# Tuning a minibinder against a bacterial protein-glutamate methylesterase

Target, protein-glutamate methylesterase: MDRQIRDIVVVAASAGGVQALQRLVSQLPADLAATLFVVVHIGTNRPSLLPHLLSRAGPIPAYHPVHGQPIERGRIYVAPPDLHMRLQPGAIHLDRGPKVRHTRPAADPLFESAAATYGARTVGVVLTGGDFDATAGARAIKAQGGLIIVQQPHEAEAPSMPLSALRDDHPDHILHIDDMPSLLVDLAEGM

Starting minibinder: SYDKVADGIIDEAEKNPELWKIMMDLYLAPGQTNESFVRDMYEAVKALGGDPDLLEEMKEYLQ

Here is the predicted structure of the unmutated complex.
């Protein structure tokens, strides 16, 4: 049995990603032994709605972290508008570093920092979206012993992002949304 | 507070598919803020005959 705990879950989505995220988190158990960190690539200025939508869709509370937020298990941290979210040991770092493909937040800063900080504990999840901008981040996660899960392209509303991840990295899993919750539970438990 | 008003807006939109579409269109539109979102949702909820208690909460937030 693989005993590597994988409890740092970083999720990237863009166009159409809210519905996919709601569907994913609605099926996660309340006692998930992991933390989710979410970037949705829908621009820099948005009302603070996504944490409310995710907290209502499933049992795990979601919110925008503050800079320096201590990381707690059983939480969903959603990157705030117009800030990059990066992971540090035990805490979330927020900054206004350069936009990535004209967006802030963006997936690569989150994925790369998670890989650098948490190594093999990291699970990267790539969901629906437009142009893929998590390629470097997904590669970094794999290089540090983490796993990459990509949403099945035929299910994706904007498959460009999941397809790009397939071309460069050979993801560890290609799954429909409904199959992801049980895998994430197993990974959080070291299975 | 914004958080309470946002929850109320989502509650109302879950009951009304037309309002849900408006909410998501506003959320995805560039340049929206918490205040402009609540202001635009206020007009949408009022136009669709939504909950008067929610309308009052949104008015209080917008003051």
């Amino acid at each position: 049995m693989d005993r590597q705990i994988r409890d740092i879950v970083v999720v990237a989505a863009s166009a159409g990603g809210v519905q996919a995220l709601q569907r994913l988190v609605s099926q996660l158990p309340a006692d998930l032994a992991a933390t989710l960190f979410v970037v949705v690539h829908i621009g820099t200025n948005r009302p603070s709605l996504l944490p409310h939508l995710l907290s209502r869709a499933g049992p795990i509370p979601a919110y925008h972290p503050v800079h320096g937020q201590p990381i707690e298990r059983g939480r969903i941290y959603v990157a705030p508008p117009d800030l990059h979210m990066r992971l540090q040991p035990g805490a979330i770092h927020l900054d206004r570093g350069p936009k990535v493909r004209h967006t802030r937040p963006a997936a690569d800063p989150l994925f790369e920092s998670a890989a650098a900080t948490y190594g093999a504990r990291t699970v990267g999840v790539v969901l629906t979206g437009g142009d893929f901008d998590a390629t470097a981040g997904a590669r970094a996660i794999k290089a540090q012993g983490g796993l990459i899960i990509v949403q099945q392209p035929h299910e994706a509303e904007a498959p460009s992002m999941p397809l790009s991840a397939l071309r460069d990295d050979h993801p560890d899993h290609i799954l429909h949304i409904d199959d992801m919750p049980s895998l994430l539970v197993d990974l959080a438990e070291g299975m | 507070s914004y958080d309470k008003v946002a929850d109320g807006i989502i509650d109302e939109a879950e009951k009304n598919p037309e309002l849900w579409k408006i909410m998501m269109d506003l959320y995805l539109a560039p340049g929206q803020t918490n205040e402009s979102f609540v202001r635009d949702m206020y007009e949408a909820v009022k136009a669709l005959g939504g909950d008067p208690d929610l309308l009052e909460e949104m008015k209080e937030y917008l003051q």

All structures and binding effects here are predictions, not measurements, and may be mistaken.

## The central helix and its loop

The first design, L28->K, leaves predicted affinity about unchanged. At the end of binder helix 2, lysine rests against target I42 as leucine did, probably using its hydrocarbon stem. The backbone hydrogen bond to target R46 also persists. The starting sequence stays as the baseline.

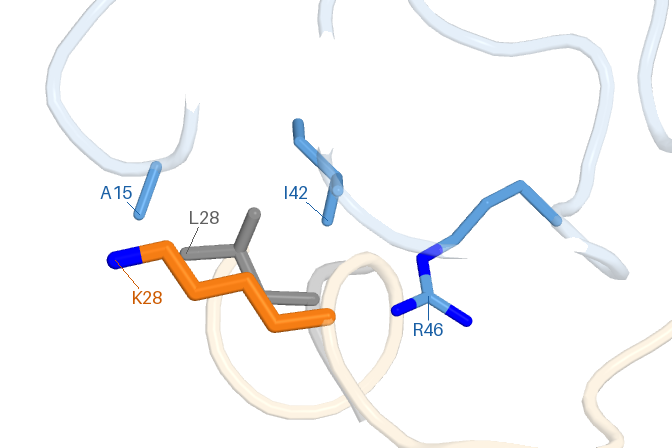
L28->K near target I42 and R46, with the old side chain gray, the new one orange and target residues blue. Throughout, dashed lines are the polar contacts of just the one model drawn; the discussion ignores those that don't recur across predictions.

Y2->R/E14->D/M24->W is a much poorer predicted binder, with no reliable placement on the target. In the baseline, helix 1 residues Y2 and E14 meet target S48 and R56, while M24 in helix 2 lies against target V18 and L53. A rigid tryptophan may not fit where flexible methionine does, but any of the mutations could be responsible.

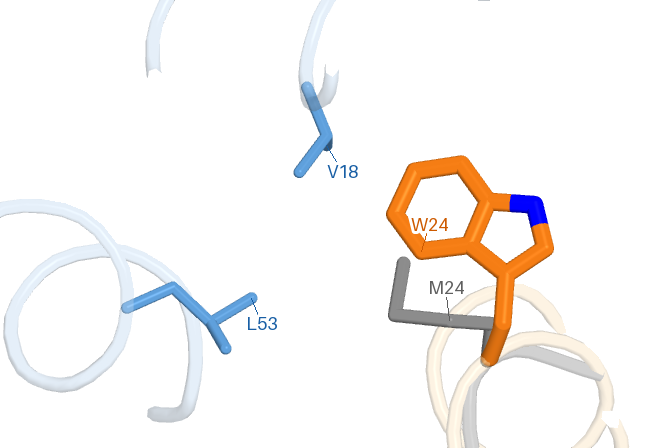
M24->W beside target V18 and L53, with the variant laid onto the earlier design's pose.

With Q32->M, the modelled interaction is about as strong as before. This binder loop position leans on target P47 with either side chain, suggesting that the contact does not need glutamine's amide.

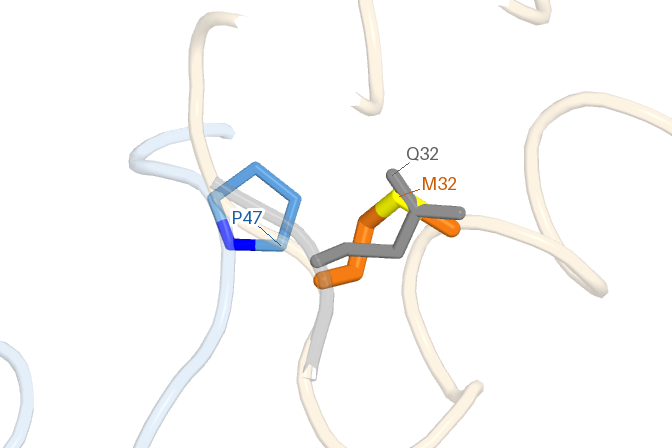
Q32->M beside target P47.

## Facing target L49, H52 and R56

Y2->V/I10->V/M23->Y is predicted to weaken binding greatly, and the binder's position becomes uncertain. Baseline I10, in helix 1, nestles among target L49, H52, L53 and R56, and M23 in helix 2 also covers L49. Valine may underfill this patch and tyrosine crowd it, while V2 cannot make Y2's hydrogen bond to the target S48 backbone. These effects cannot be separated.

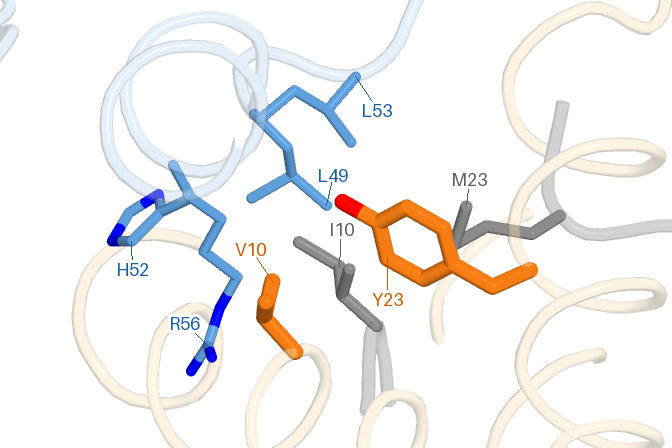
I10->V/M23->Y around target L49, H52, L53 and R56.

D7->N makes no appreciable difference to predicted affinity. Binder D7, in helix 1, hydrogen-bonds to target H52, whereas asparagine only grazes H52 and R56. That bond appears dispensable here.

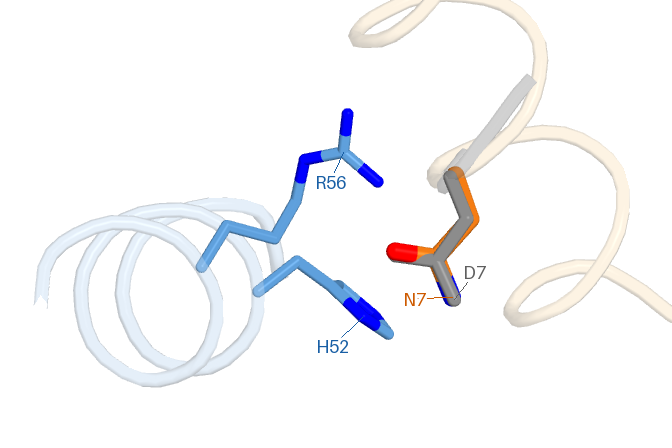
D7->N near target H52 and R56.

E14->M/Y27->F/G31->A is an equally good predicted binder, more or less. M14 gives up the salt bridge to target R56, but binder D7 forms one instead. In helix 2, F27 loses Y27's contacts with target R46, keeps I42, P47 and L49, and adds the nonpolar V18, L50 and L53. Loop position 31 stays peripheral, and binder Q32 gains a backbone hydrogen bond to target N45. Gains and losses may cancel, and the baseline stands.

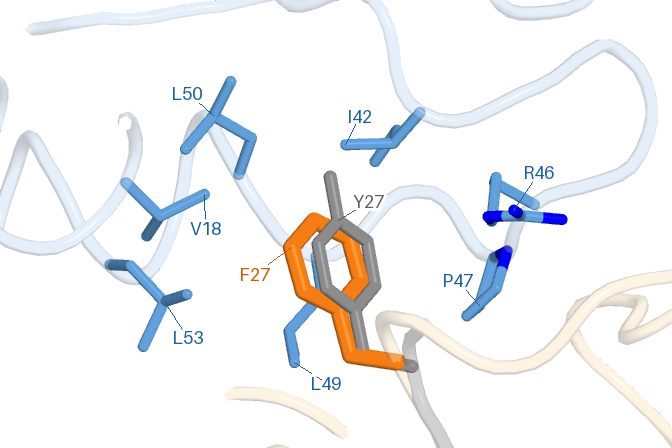
Y27->F among target V18, I42, R46, P47, L49, L50 and L53.

Predicted affinity is far lower with I10->E, and no dependable complex emerges. This lone mutation puts a carboxylate where isoleucine covered target L49 and L53. Stripping water from a charge is costly, and nearby target R56 apparently cannot compensate.

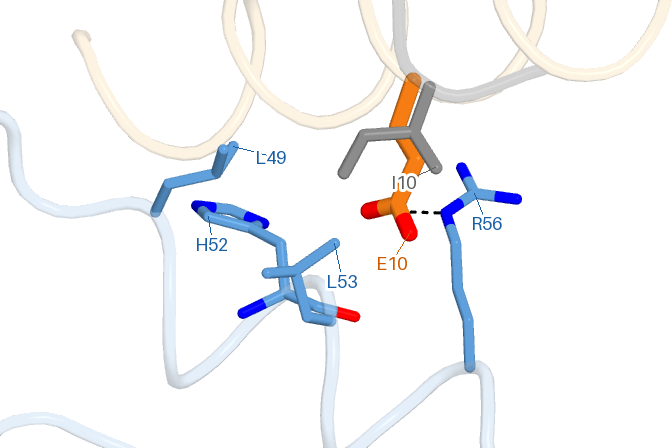
I10->E facing target L49, H52, L53 and R56.

The modelled interaction gets much weaker with D3->N/D11->N/E14->K, leaving the binding mode unresolved. In baseline helix 1, D3 hydrogen-bonds to target H52, and D11 and E14 form salt bridges with target R56. Removing these acids and placing a lysine near the arginine plausibly turns attraction into repulsion.

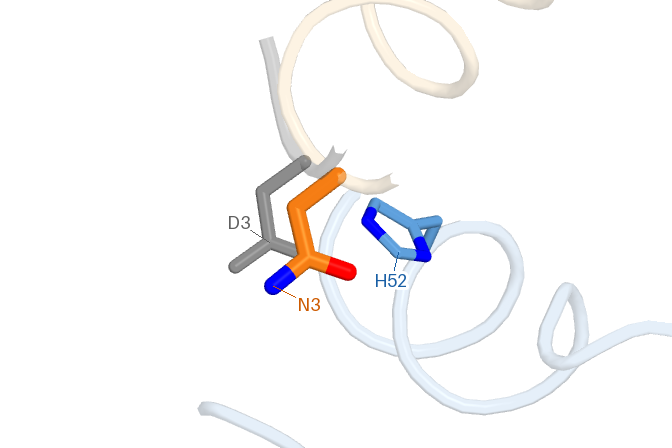
D3->N beside target H52.

## Along the target loop from I42 to S48

E14->D/Y27->S/N34->R is a far poorer predicted binder and has no trustworthy docked structure. Serine cannot replace the ring that Y27 spreads across target I42, R46, P47 and L49. Arginine may disrupt the hydrogen bond from N34, in helix 3, to the target S48 backbone, and D14 has less reach toward target R56. Any of these could contribute.

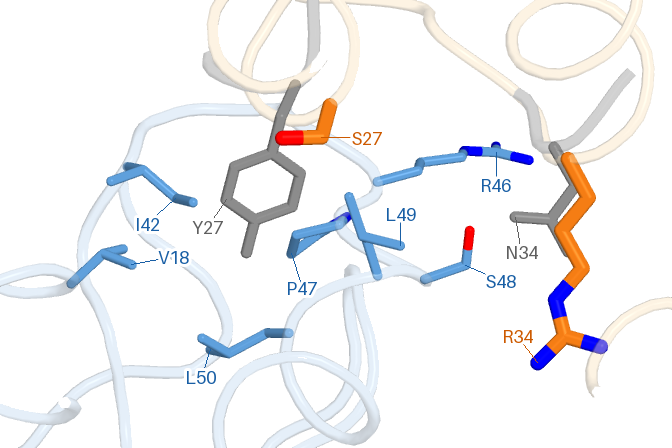
Y27->S/N34->R near target I42, R46, P47, S48 and L49.

Y2->F/D7->E/P30->E is predicted to strengthen binding. F2 stays against target S48 despite losing the hydrogen bond. The longer E7 keeps the hydrogen bond to target H52, lies against that residue and reaches R56 for a salt bridge. In the binder loop, E30 only brushes target I42 and R46, while Q32 gains a backbone hydrogen bond to R46. E7 offers an appealing explanation, but its effect is not isolated. All three mutations enter the baseline.

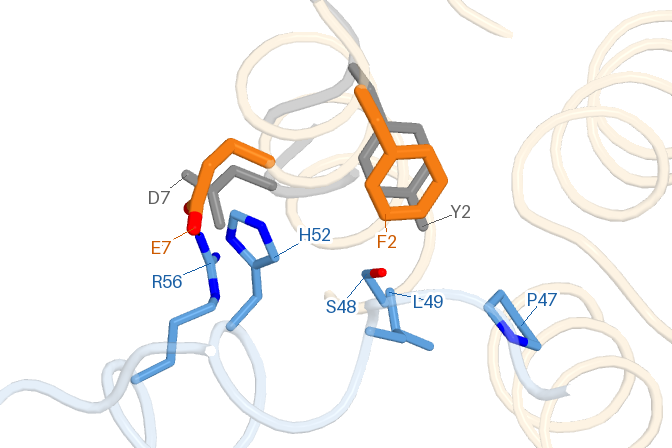
Y2->F/D7->E near target S48, H52 and R56.

On this new baseline, Q32->M again leaves predicted binding essentially level. The contact with target P47 survives, as does the bond to target R46, which uses only backbone atoms. Glutamine stays.

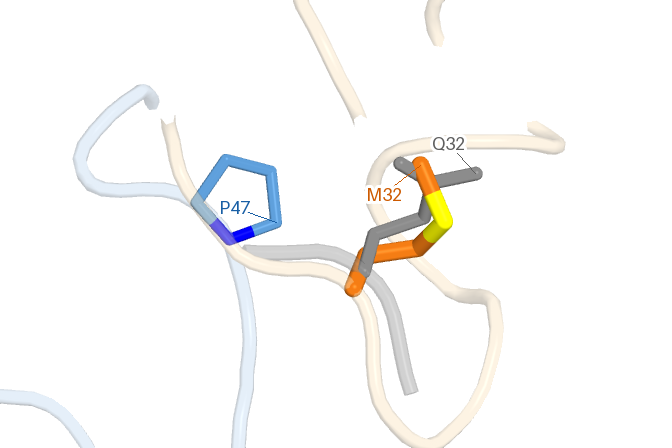
Q32->M next to target P47 in the updated baseline.

## Beside target Q22 and L53

W20->Y is a better predicted binder and becomes the baseline. In helix 2, tryptophan sat against target L53, while tyrosine makes only glancing contact with L53 and Q22. A smaller ring with a hydroxyl may suit this partly polar spot, but these contacts do not explain the gain.

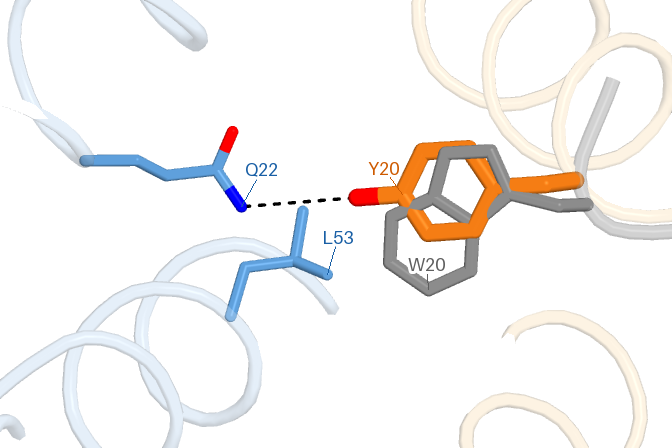
W20->Y near target Q22 and L53.

## Helix 1 against target H52

Predicted affinity is lower with D3->E. Glutamate still touches target H52 but loses the hydrogen bond. With the charge unchanged, the extra carbon probably puts the carboxylate out of position.

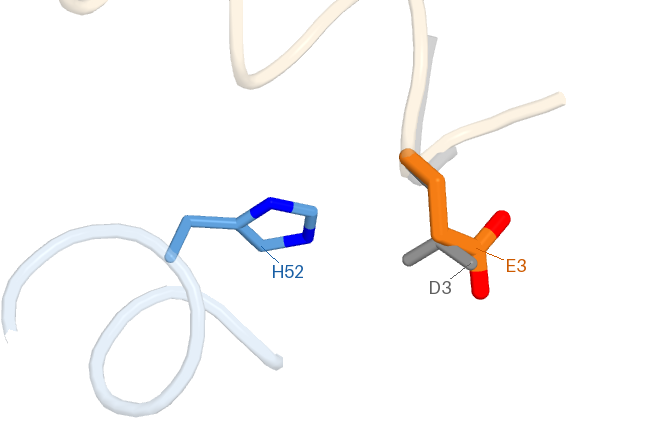
D3->E beside target H52.

A6->L is predicted to weaken binding. Alanine, in helix 1, sits against target H52, and leucine reaches L49 as well. However, binder F37 in helix 3 loses its contact with L49, and binder Q32 loses target P47. The added bulk seems to displace existing contacts.

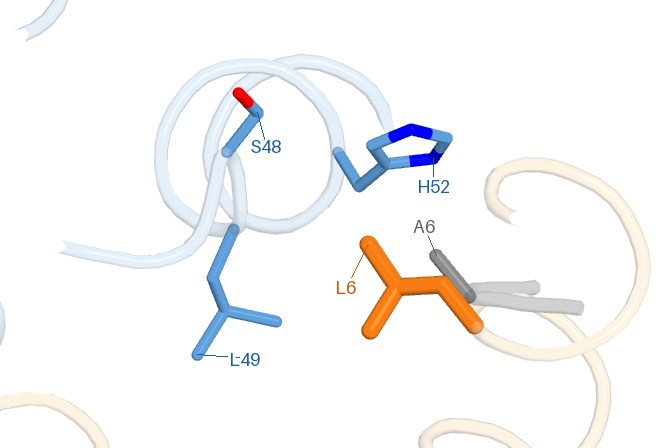
A6->L near target S48, L49 and H52.

With D3->L, the modelled interaction gets much weaker. Leucine touches target H52 but cannot hydrogen-bond to it. Losses spread along the binder: E7 fits less closely against H52, I10 leaves target L53, and Y27 loses its backbone hydrogen bond to target R46. Together with the glutamate result, this suggests that D3's short polar side chain helps seat the binder.

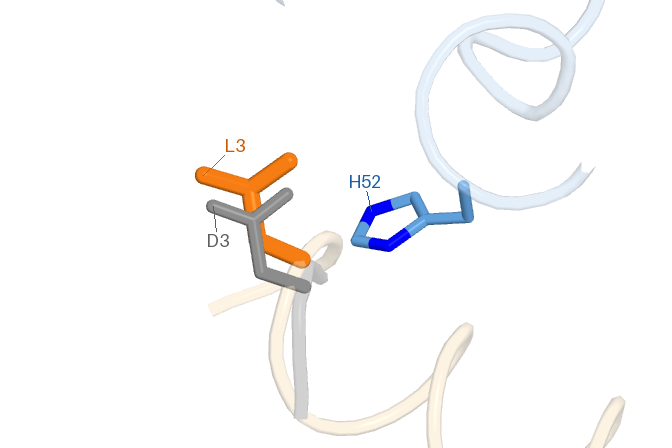
D3->L beside target H52.

F2->Q/E7->Y/A29->E is a poorer predicted binder. Q2 scarcely meets target S48, and Y7 lies against target H52 without E7's hydrogen bond or its salt bridge to R56. In the binder loop, E29 loses alanine's backbone bond to target R46 and finds no stable partner. Binder D3, I10 and Y27 also lose contacts, so the cost may be shared. The baseline is kept.

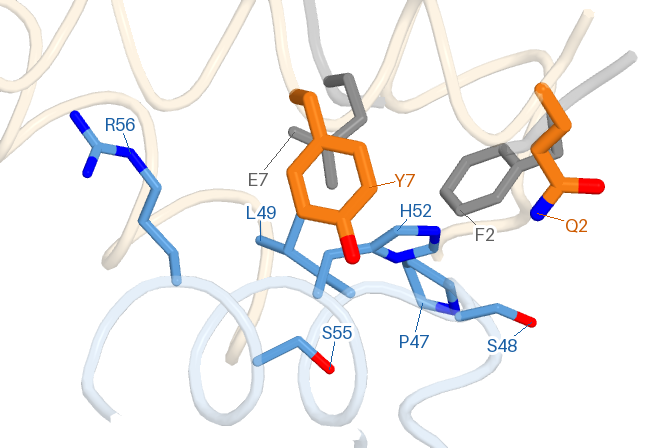
F2->Q/E7->Y near target S48, H52 and R56.

## Helix 2 against target V18 and I42

E14->P/Y27->N/G31->R gives far lower predicted affinity, and the model cannot place the binder with confidence. Proline removes a salt bridge to target R56 and may distort helix 1. Asparagine replaces a ring that covers target V18, R46, P47 and L49, and arginine adds bulk and charge to the loop near target N45. The result fits a need for a ring at position 27 without proving it.

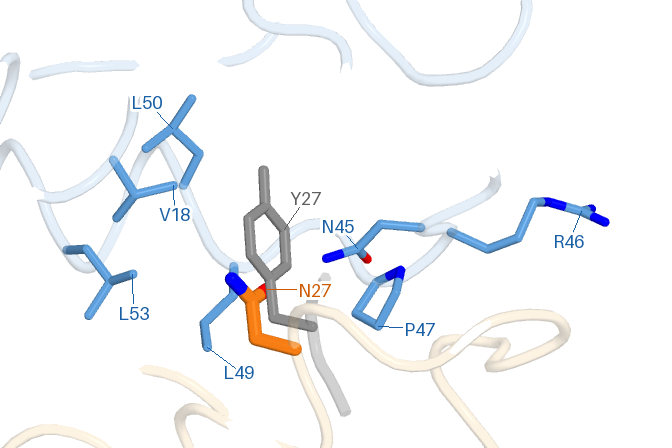
Y27->N among target V18, R46, P47 and L49.

The modelled interaction gets stronger with L28->Y. In the baseline, leucine's only firm contact is a backbone hydrogen bond to target R46. Tyrosine gives this up but lays its ring against target V18 and I42 and hydrogen-bonds to the V18 backbone. Pairing nonpolar contact with a polar anchor, which lysine did not do here earlier, seems to outweigh both that loss and binder Q32's lost contact with target P47. The mutation is kept.

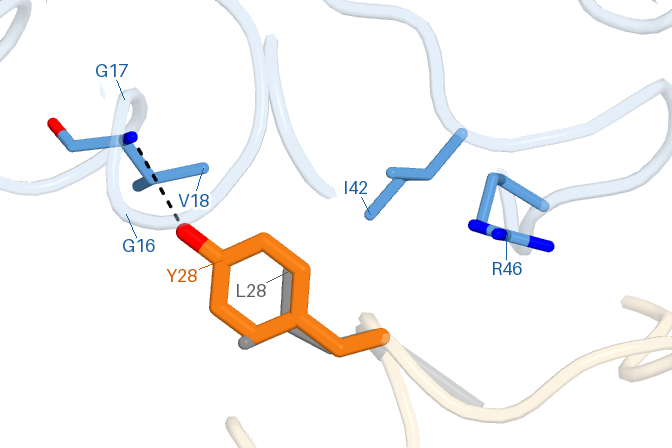
L28->Y near target V18, I42 and R46.

## The resulting interface

The best design carries Y2->F/D7->E/W20->Y/L28->Y/P30->E and is a much better predicted binder than the starting sequence. Its confidently modelled interface also shows binder Y20 hydrogen-bonding to target Q22 and binder E30 forming a salt bridge with target R46, neither of which was evident when those mutations entered.

Final sequence: SFDKVAEGIIDEAEKNPELYKIMMDLYYAEGQTNESFVRDMYEAVKALGGDPDLLEEMKEYLQ

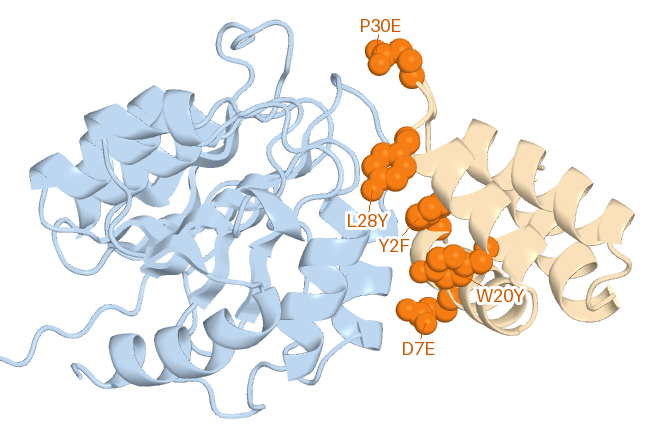
The whole final complex, with the target pale blue, the binder pale orange and side chains that differ from the start as orange spheres.

## What this target wants

The predictions favor a nonpolar center over target V18, L49 and L53, supplied by binder I10, M23, M24, F37 and an aromatic ring at 27. Against target H52, they favor aspartate at binder position 3 and a small alanine at 6. Acids at binder positions 7, 11 and 14 complement target R56, although the one at 14 was replaced without predicted cost in a design where position 7 took over. Tyrosine is favored at binder position 20, beside target Q22, and at 28, against target V18 and I42. Binder position 32 accepts either glutamine or methionine.

Single mutations argue against a charge at binder position 10, leucine at 6, and a longer or nonpolar side chain at 3. Less directly, the combined mutations caution against small polar residues at 27 and against stripping helix 1 of the acids that face target H52 and R56.